# Nanobody substitutions against a lipocalin-like protein

The target was a lipocalin-like domain-containing protein from Flavobacteriales: MKKILMMSLGVFALMSCSNDDENENAVSIVGTWKESKIVIYNGTNNAVLDTELPDDCDKKNTYEFTSNGILNSKIFYTKSDGICEEDGFFSESYTYDPATKKITVAGTTTDVIQLTQNELQIVYDVNDENGDGVDDQVVMFMYR

The starting binder was a nanobody (VHH): EVQLVESGGGLVQAGGSLRLSCVASGIISSFNRTAWYRQPPGNERDWVATILGFLPAYADSVKGRFTVSRDNAKNTLYLQMNSLEPEDTATYYCWDSERRIWGQGTLVTVSS

Co-folded model of the target and the binder:
């Protein structure tokens, strides 16, 4: 005689291992980043006003965010004869708050628009680029 | 042809403040880095501050007292100098690293 007991599903509540509060996989800003482009957005309607690409020399620039809170920047420039030369190496303290998406470097705070595994977007400047009396956003796109 | 013109220098008491301006004449369409340098009397030109694309950088001697900023609409770089000390006395120069040009300089004198 085969009797199978049906188990109640009353303990299914203990299987709430998926919840929306888990953000432990937050993407880290730590790493070495390079400029991919600068995009200027109209402050009135958020339309793209301009896109500026780095030249071959600017593509050598690196921006390293270290795990101990230092931003190391290696900067190159194009000489008048077209030769690309290292201009300088700069180190400043930084903090990044992923909850507010605010980054502070050397006492100056700006917004991180986007941070993914491969892309970082930082508000580089806020300025009236088109002369309409409303400040526009200048955003640097970076990749790793 | 791009030229840089500094202004805002003068005589100030120790503990005081000054704001320097550097105006670029001409078109700076890919201006990635500008800087302030200073030359104390009888000394070499020393780096003070730089704007690095999106971020400032400062010499240790001025951190917390000086702030660099930029107004792109006016083609102008600023240096706000607070809590000035007699050792800040120098001729201050604006530098465009892309074009490797200097401004003429503006004299800052901090009296004790």
């Amino acid at each position: 005689m085969k009797k199978i007991l049906m188990m109640s599903l009353g303990v299914f509540a203990l299987m709430s291992c998926s919840n929306d509060d888990e953000n432990e996989n937050a993407v880290s800003i730590v790493g070495t980043w390079k400029e991919s482009k600068i995009v200027i957005y109209n402050g009135t309607n958020n339309a793209v006003l301009d896109t500026e690409l780095p030249d071959d020399c600017d593509k050598k620039n690196t921006y390293e965010f270290t795990s101990n809170g230092i931003l190391n920047s290696k900067i190159f420039y194009t000489k008048s004869d077209g030769i690309c030369e290292e201009d300088g190496f700069f180190s400043e303290s930084y903090t990044y708050d992923p909850a507010t998406k605010k980054i502070t470097v050397a006492g100056t705070t700006t917004d991180v628009i986007q941070l993914t595994q491969n892309e970082l977007q930082i508000v580089y400047d806020v300025n009236d680029e088109n002369g309409d009396g409303v400040d526009d956003q200048v955003v640097m796109f970076m990749y790793r | 042809e791009v030229q840089l013109v500094e202004s805002g220098g003068g005589l100030v008491q120790a503990g005081g403040s000054l704001r320097l301006s550097c105006v670029a004449s001409g078109i700076i369409s890919s201006f990635n880095r500008t800087a302030w340098y200073r030359q104390p009397p009888g000394n070499e030109r020393d780096w003070v501050a730089t704007i690095l694309g999106f971020l400032p950088a400062y010499a240790d001697s001025v951190k917390g007292r000086f702030t660099v900023s930029r107004d792109n609409a006016k083609n102008t770089l600023y240096l706000q100098m607070n809590s000035l000390e007699p050792e800040d006395t120098a001729t201050y120069y604006c530098w465009d690293s892309e074009r490797r040009i200097w401004g003429q300089g503006t004299l800052v004198t901090v009296s004790s």

The site lay mostly on the target's β-strands, where a hydrophobic patch including V105, I122 and Y124 was accompanied by acidic residues such as E92 and D125. The binder's CDR2 loop supplied most of the initial contacts. From its framework, W47 rested on target F90, K63 paired with target E92, and N72 hydrogen-bonded to target D125.

All structures and binding effects described here were predicted by computation, and none was measured experimentally. Residues are numbered sequentially along each chain, without an antibody numbering scheme. Each candidate was made from the current lead, initially the starting binder, and compared with it.

## CDR2 and CDR3 on the target's strands

L55→K, in CDR2, was predicted to diminish binding and was not kept. The leucine had lain against target V105, whereas the lysine variant could not be placed reliably on the target. A charged group probably suited this hydrophobic surface poorly, though the uncertain placement left that explanation tentative.

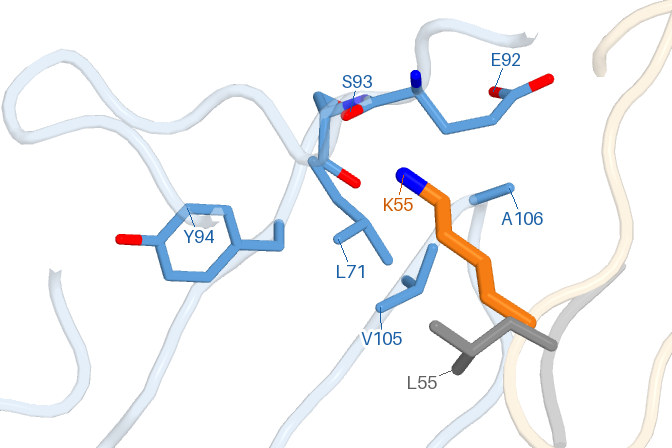
L55→K laid onto the earlier pose near target L71, Y94 and V105, with the old side chain gray, the new one orange and target residues blue. Dashes in these pictures mark polar contacts in a single prediction; some don't hold up in repeat predictions, and the text doesn't count them.

L52→Q + S97→N was predicted to boost binding, and this candidate became the current lead. In CDR2, L52 had only grazed target Y63 and I75, while the glutamine amide formed a hydrogen bond to that tyrosine. Position 97, in CDR3, stayed in marginal contact with target Y77 and D87. The binder also shifted, and its N72 gained a hydrogen bond to the backbone of target V126. The new polar contacts may explain the gain, but neither substitution was tested alone.

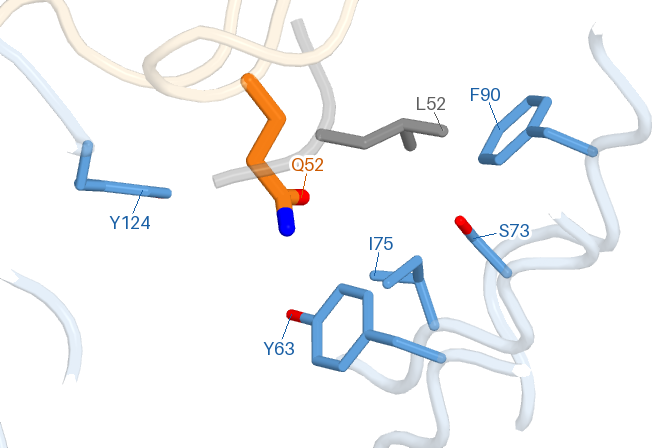
L52→Q among target Y63, I75, F90 and Y124.

A large boost in binding was predicted for R100→Q, in CDR3, which was carried forward. The arginine had leaned on target Y77, yet the glutamine made no lasting contact. The new interactions appeared in CDR1, where binder F31 settled against target I38 and V138. Removing the long, charged side chain may have let another loop seat more closely.

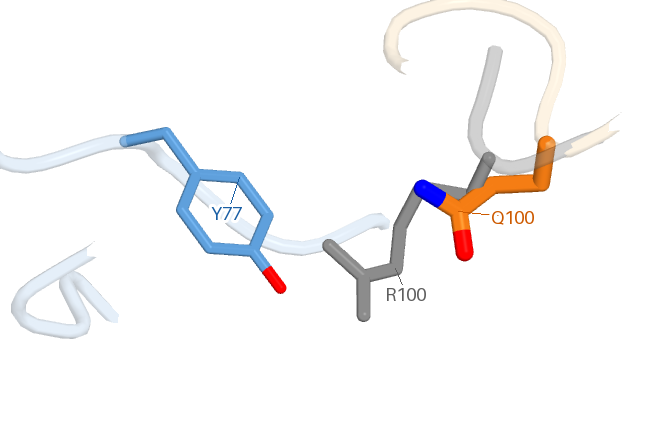
R100→Q beside target Y77.

## Aromatic, charged and peripheral loop positions

F31→Y + R99→N was predicted to leave binding about the same, so the current lead stood. F31 had touched target I38, E52 and V138, and tyrosine retained only the first of these. Position 99, in CDR3, had no stable partner in either form. Binder F54 gained packing against target T108 and T109, while binder Q52 lost a hydrogen bond it had been making to target Y124. These changes may have offset each other.

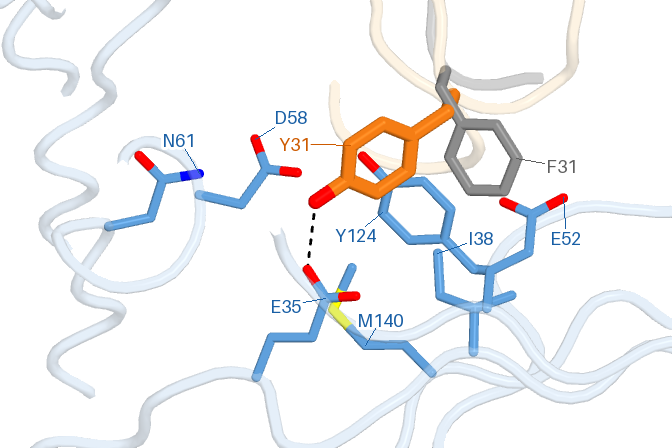
F31→Y with target E35, I38, E52 and D58.

R33→Y + P56→R was predicted to be harmful and was set aside. In CDR1, tyrosine lay against target Y77 and D87 but could not reproduce the arginine's salt bridge to that aspartate. In CDR2, proline had covered target V105 and T108, and its replacement reached only the threonine. Binder Y58 also lost contact with target A106. Either the missing charge pair or the reduced packing could have been responsible.

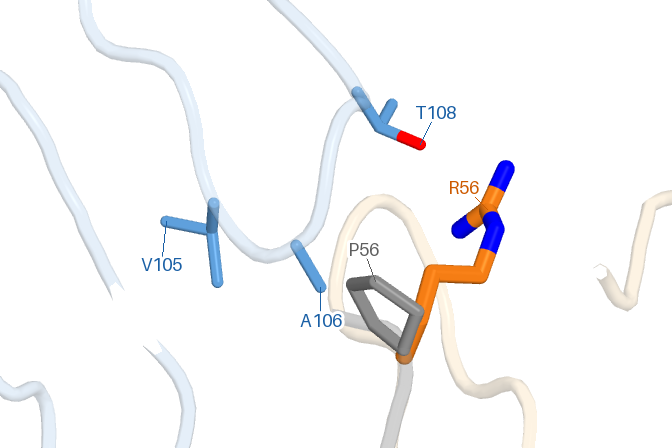
P56→R next to target V105, A106 and T108.

The pair T34→M + N97→S was predicted to be harmless but no real help, and it was not adopted. Position 34, in CDR1, had no persistent target contact before or after. Returning position 97 to serine removed a glancing contact with target Y77, while binder F54 gained one with target I103. This tolerance suggested that Q52 had mattered more than N97 in their earlier pairing.

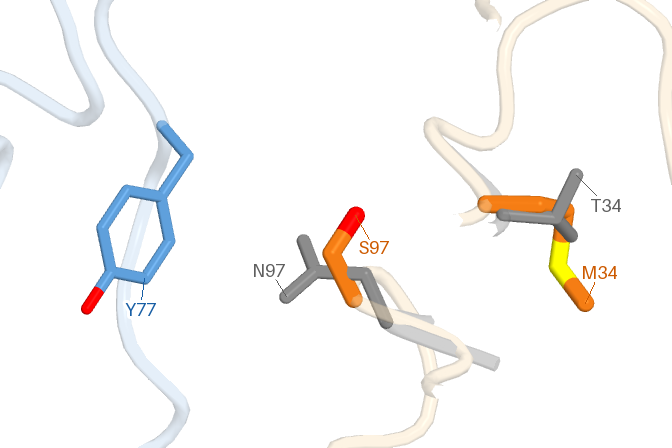
N97→S and T34→M, shown with target Y77.

R33→I + Y58→V was predicted to diminish binding sharply and was dropped. Isoleucine gave up the salt bridge to target D87 and found no other partner. In CDR2, Y58 had made a backbone hydrogen bond to target E92 and rested on target A106, whereas valine merely brushed target F90. The binder moved, and its F31, W47 and Q52 lost interactions with target V138, F90 and Y124, respectively. The damage could not be assigned to either substitution alone.

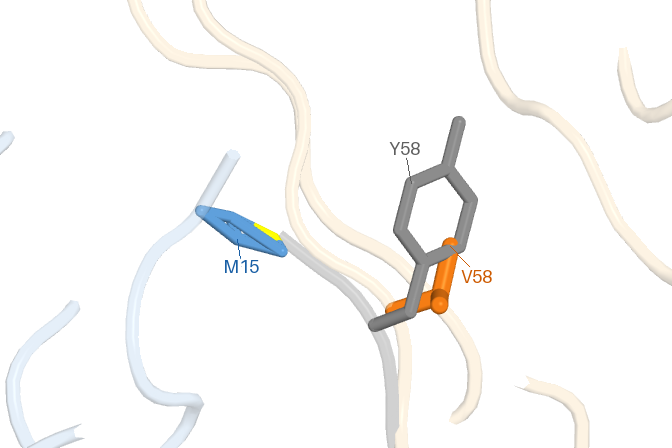
Y58→V with target M15, the old binder laid onto the new pose.

## Shape and packing in CDR1 and CDR2

For I28→N, in CDR1, the predicted effect was very harmful, and isoleucine was retained. It had only skimmed target N127, and asparagine made no steady contact, so the local contacts explained little. However, the binder shifted, separating its S30 from target D125 and its F31 from target I38. A new hydrogen bond from binder R33 to the backbone of target F76 did not compensate, nor did packing of binder N97 on target Y77. The isoleucine may have supported the shape of CDR1.

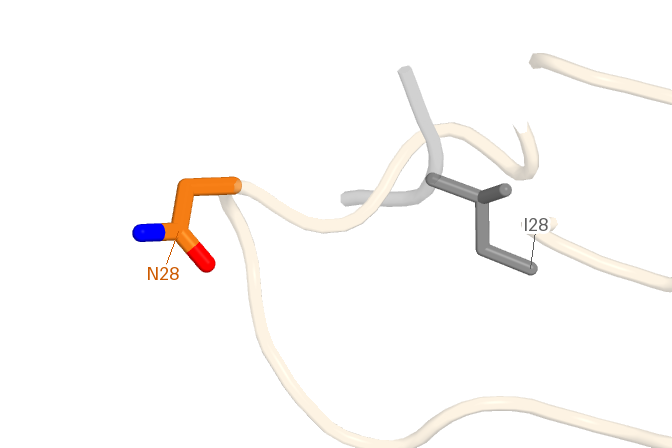
I28→N with the old binder laid onto the new pose and no target residue near enough to draw.

P56→S was predicted to diminish binding greatly, leaving the current lead in place. The proline ring had fitted against target V105 and T108, while serine made only faint contact with target E92 and A106. Proline offers both a nonpolar surface and a constrained backbone, and CDR2 may have depended on both.

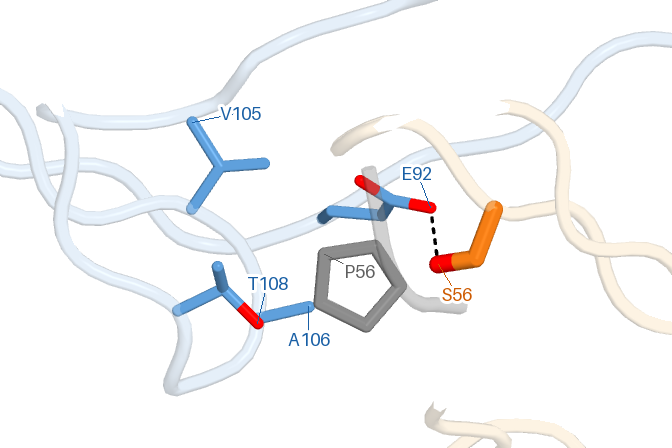
P56→S among target E92, V105, A106 and T108.

Severe harm to binding was predicted for S30→G, in CDR1, which was discarded. Serine had nestled against target D125 and hydrogen-bonded to it, and glycine did neither. The pose changed, and binder F31 came away from target I38 and V138. A hydroxyl is a good partner for a carboxylate, so its loss, perhaps with glycine's added flexibility, plausibly loosened the loop.

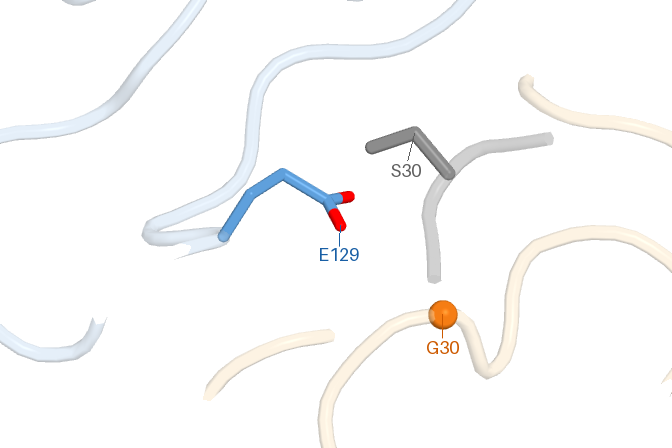
S30→G with target E129, the old binder laid onto the new pose.

S30→K + G53→F was predicted to be strongly harmful and was not carried forward. Lysine traded the hydrogen bond to target D125 for a salt bridge to target E129 and packing on target Y124 and V138. In CDR2, glycine had sat lightly beside target Y124 and D125, and phenylalanine pressed on target Y124 and M140. Binder N72 gained a hydrogen bond to that tyrosine, but binder Q52 lost one, and binder F54 lost both its packing and its backbone pairing there. Added bulk may have displaced CDR2 from the strand.

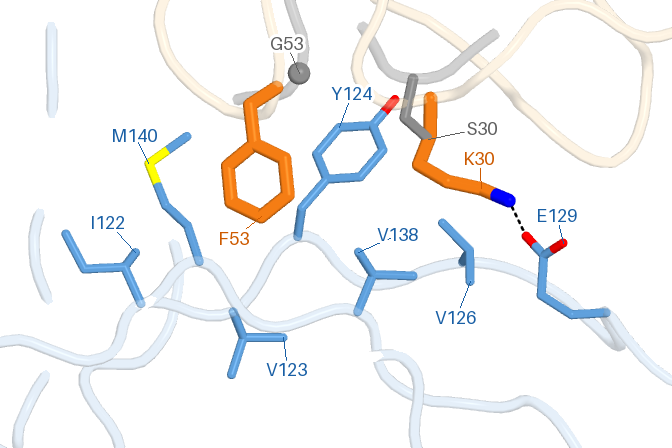
S30→K + G53→F near target Y124, E129, V138 and M140.

With S30→H + F54→S, predicted binding diminished and the current lead was unchanged. Histidine left target D125, hydrogen-bonding to target E129 and touching target V138. Serine at position 54 preserved the backbone pairing with target Y124 but lacked the ring that had covered target V105, T110, I122 and Y124. Binder L55 and P56 also lost packing on target Y63 and V105, respectively. Backbone bonding probably could not replace that hydrophobic cover, although position 30 may have shared the cost.

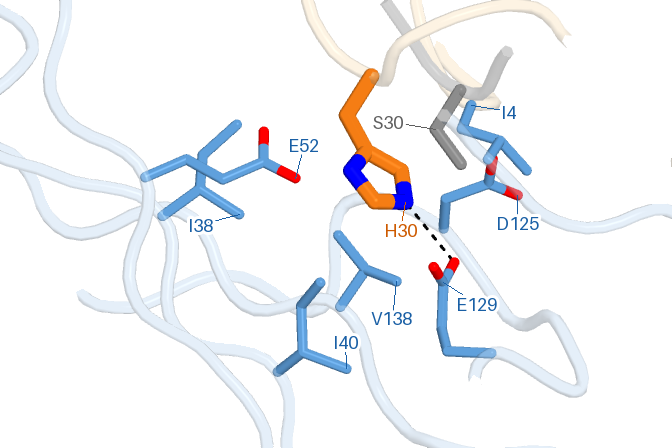
S30→H with target I38, D125, E129 and V138.

## Beside the target's acidic residues

F31→R was predicted to be helpful and entered the current lead. Phenylalanine had lain against target I38, E52 and V138. Arginine kept the contact with target I38 and formed salt bridges with target E35, E52 and D58. Elsewhere, binder F54 reached target I103, and binder Q52 lost a hydrogen bond to target Y124. Arginine seemed to suit this mixed surface because its hydrocarbon stem could pack while its positive tip met the carboxylates.

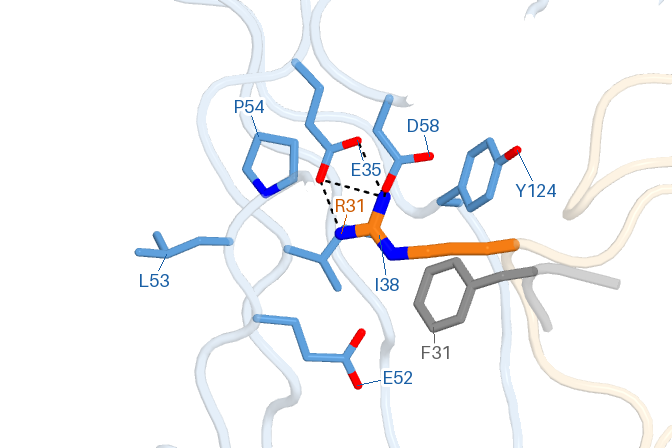
F31→R among target E35, I38, E52 and D58.

R31→W was predicted to diminish binding severely, so arginine stayed. Tryptophan lost the salt bridges and the packing on target I38, and established nothing stable in their place. As the binder shifted, its S30 left target D125 and its Q52 lost a backbone hydrogen bond to target Y124. Since the smaller aromatic rings had both made contact here, size probably mattered as well as charge.

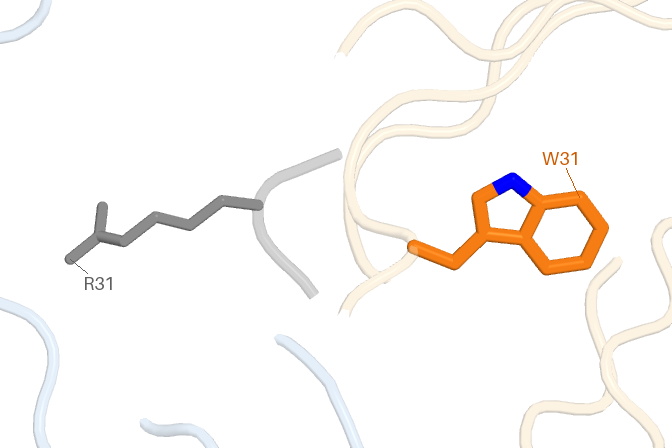
R31→W with the old binder laid onto the new pose and no target residue within drawing range.

Y58→A was predicted to be harmful and was not kept. Alanine preserved the backbone hydrogen bond to target E92 but no longer reached target A106. The tyrosine side chain therefore appeared to contribute packing beyond what its backbone supplied.

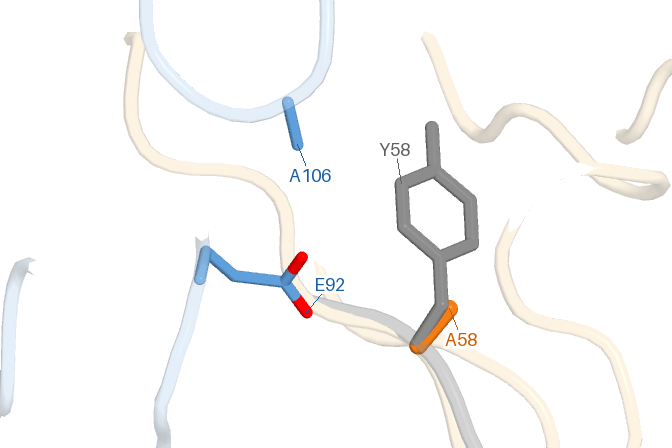
Y58→A beside target E92 and A106.

## The interface as a whole

The best design combined F31→R + L52→Q + S97→N + R100→Q. Together these were predicted to boost binding greatly over the starting nanobody, and the interface was modelled with confidence.

Its sequence was: EVQLVESGGGLVQAGGSLRLSCVASGIISSRNRTAWYRQPPGNERDWVATIQGFLPAYADSVKGRFTVSRDNAKNTLYLQMNSLEPEDTATYYCWDNERQIWGQGTLVTVSS

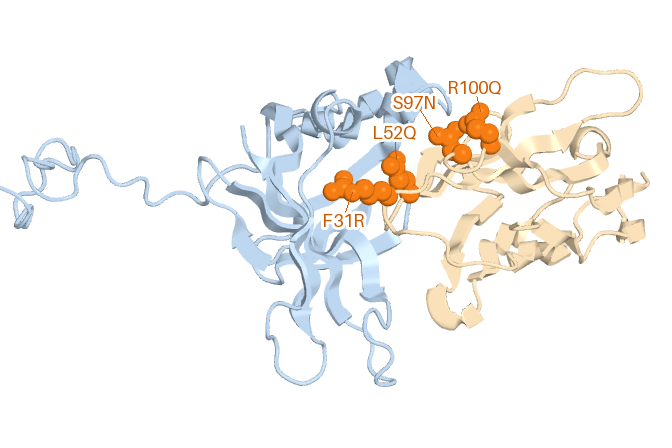
The final complex, with the target pale blue, the binder pale orange and side chains that differ from the start as orange spheres.

The predictions favored a hydrophobic CDR2 held to the target's strands by backbone hydrogen bonds. Binder F54, L55 and P56 covered the patch around target V105, binder Y58 reached target A106, and binder Q52 and F54 bonded to target Y124. Around this core, the preferred residues complemented the target's acids: a small hydroxyl at binder position 30 for target D125, and arginine at binder position 31 for target E35, E52 and D58. Binder R33, K63 and R70 added salt bridges to target D87, E92 and D125, respectively, although their individual worth was not isolated. In CDR3, glutamine was strongly preferred to arginine at position 100.

On the binder, the predictions argued against lysine at 55, serine at 56, tryptophan at 31, and trimming the side chains at 30 or 58. Paired substitutions also cautioned against bulk at 53 and against losing F54 or R33. Isoleucine was favored over asparagine at 28, even though it scarcely met the target.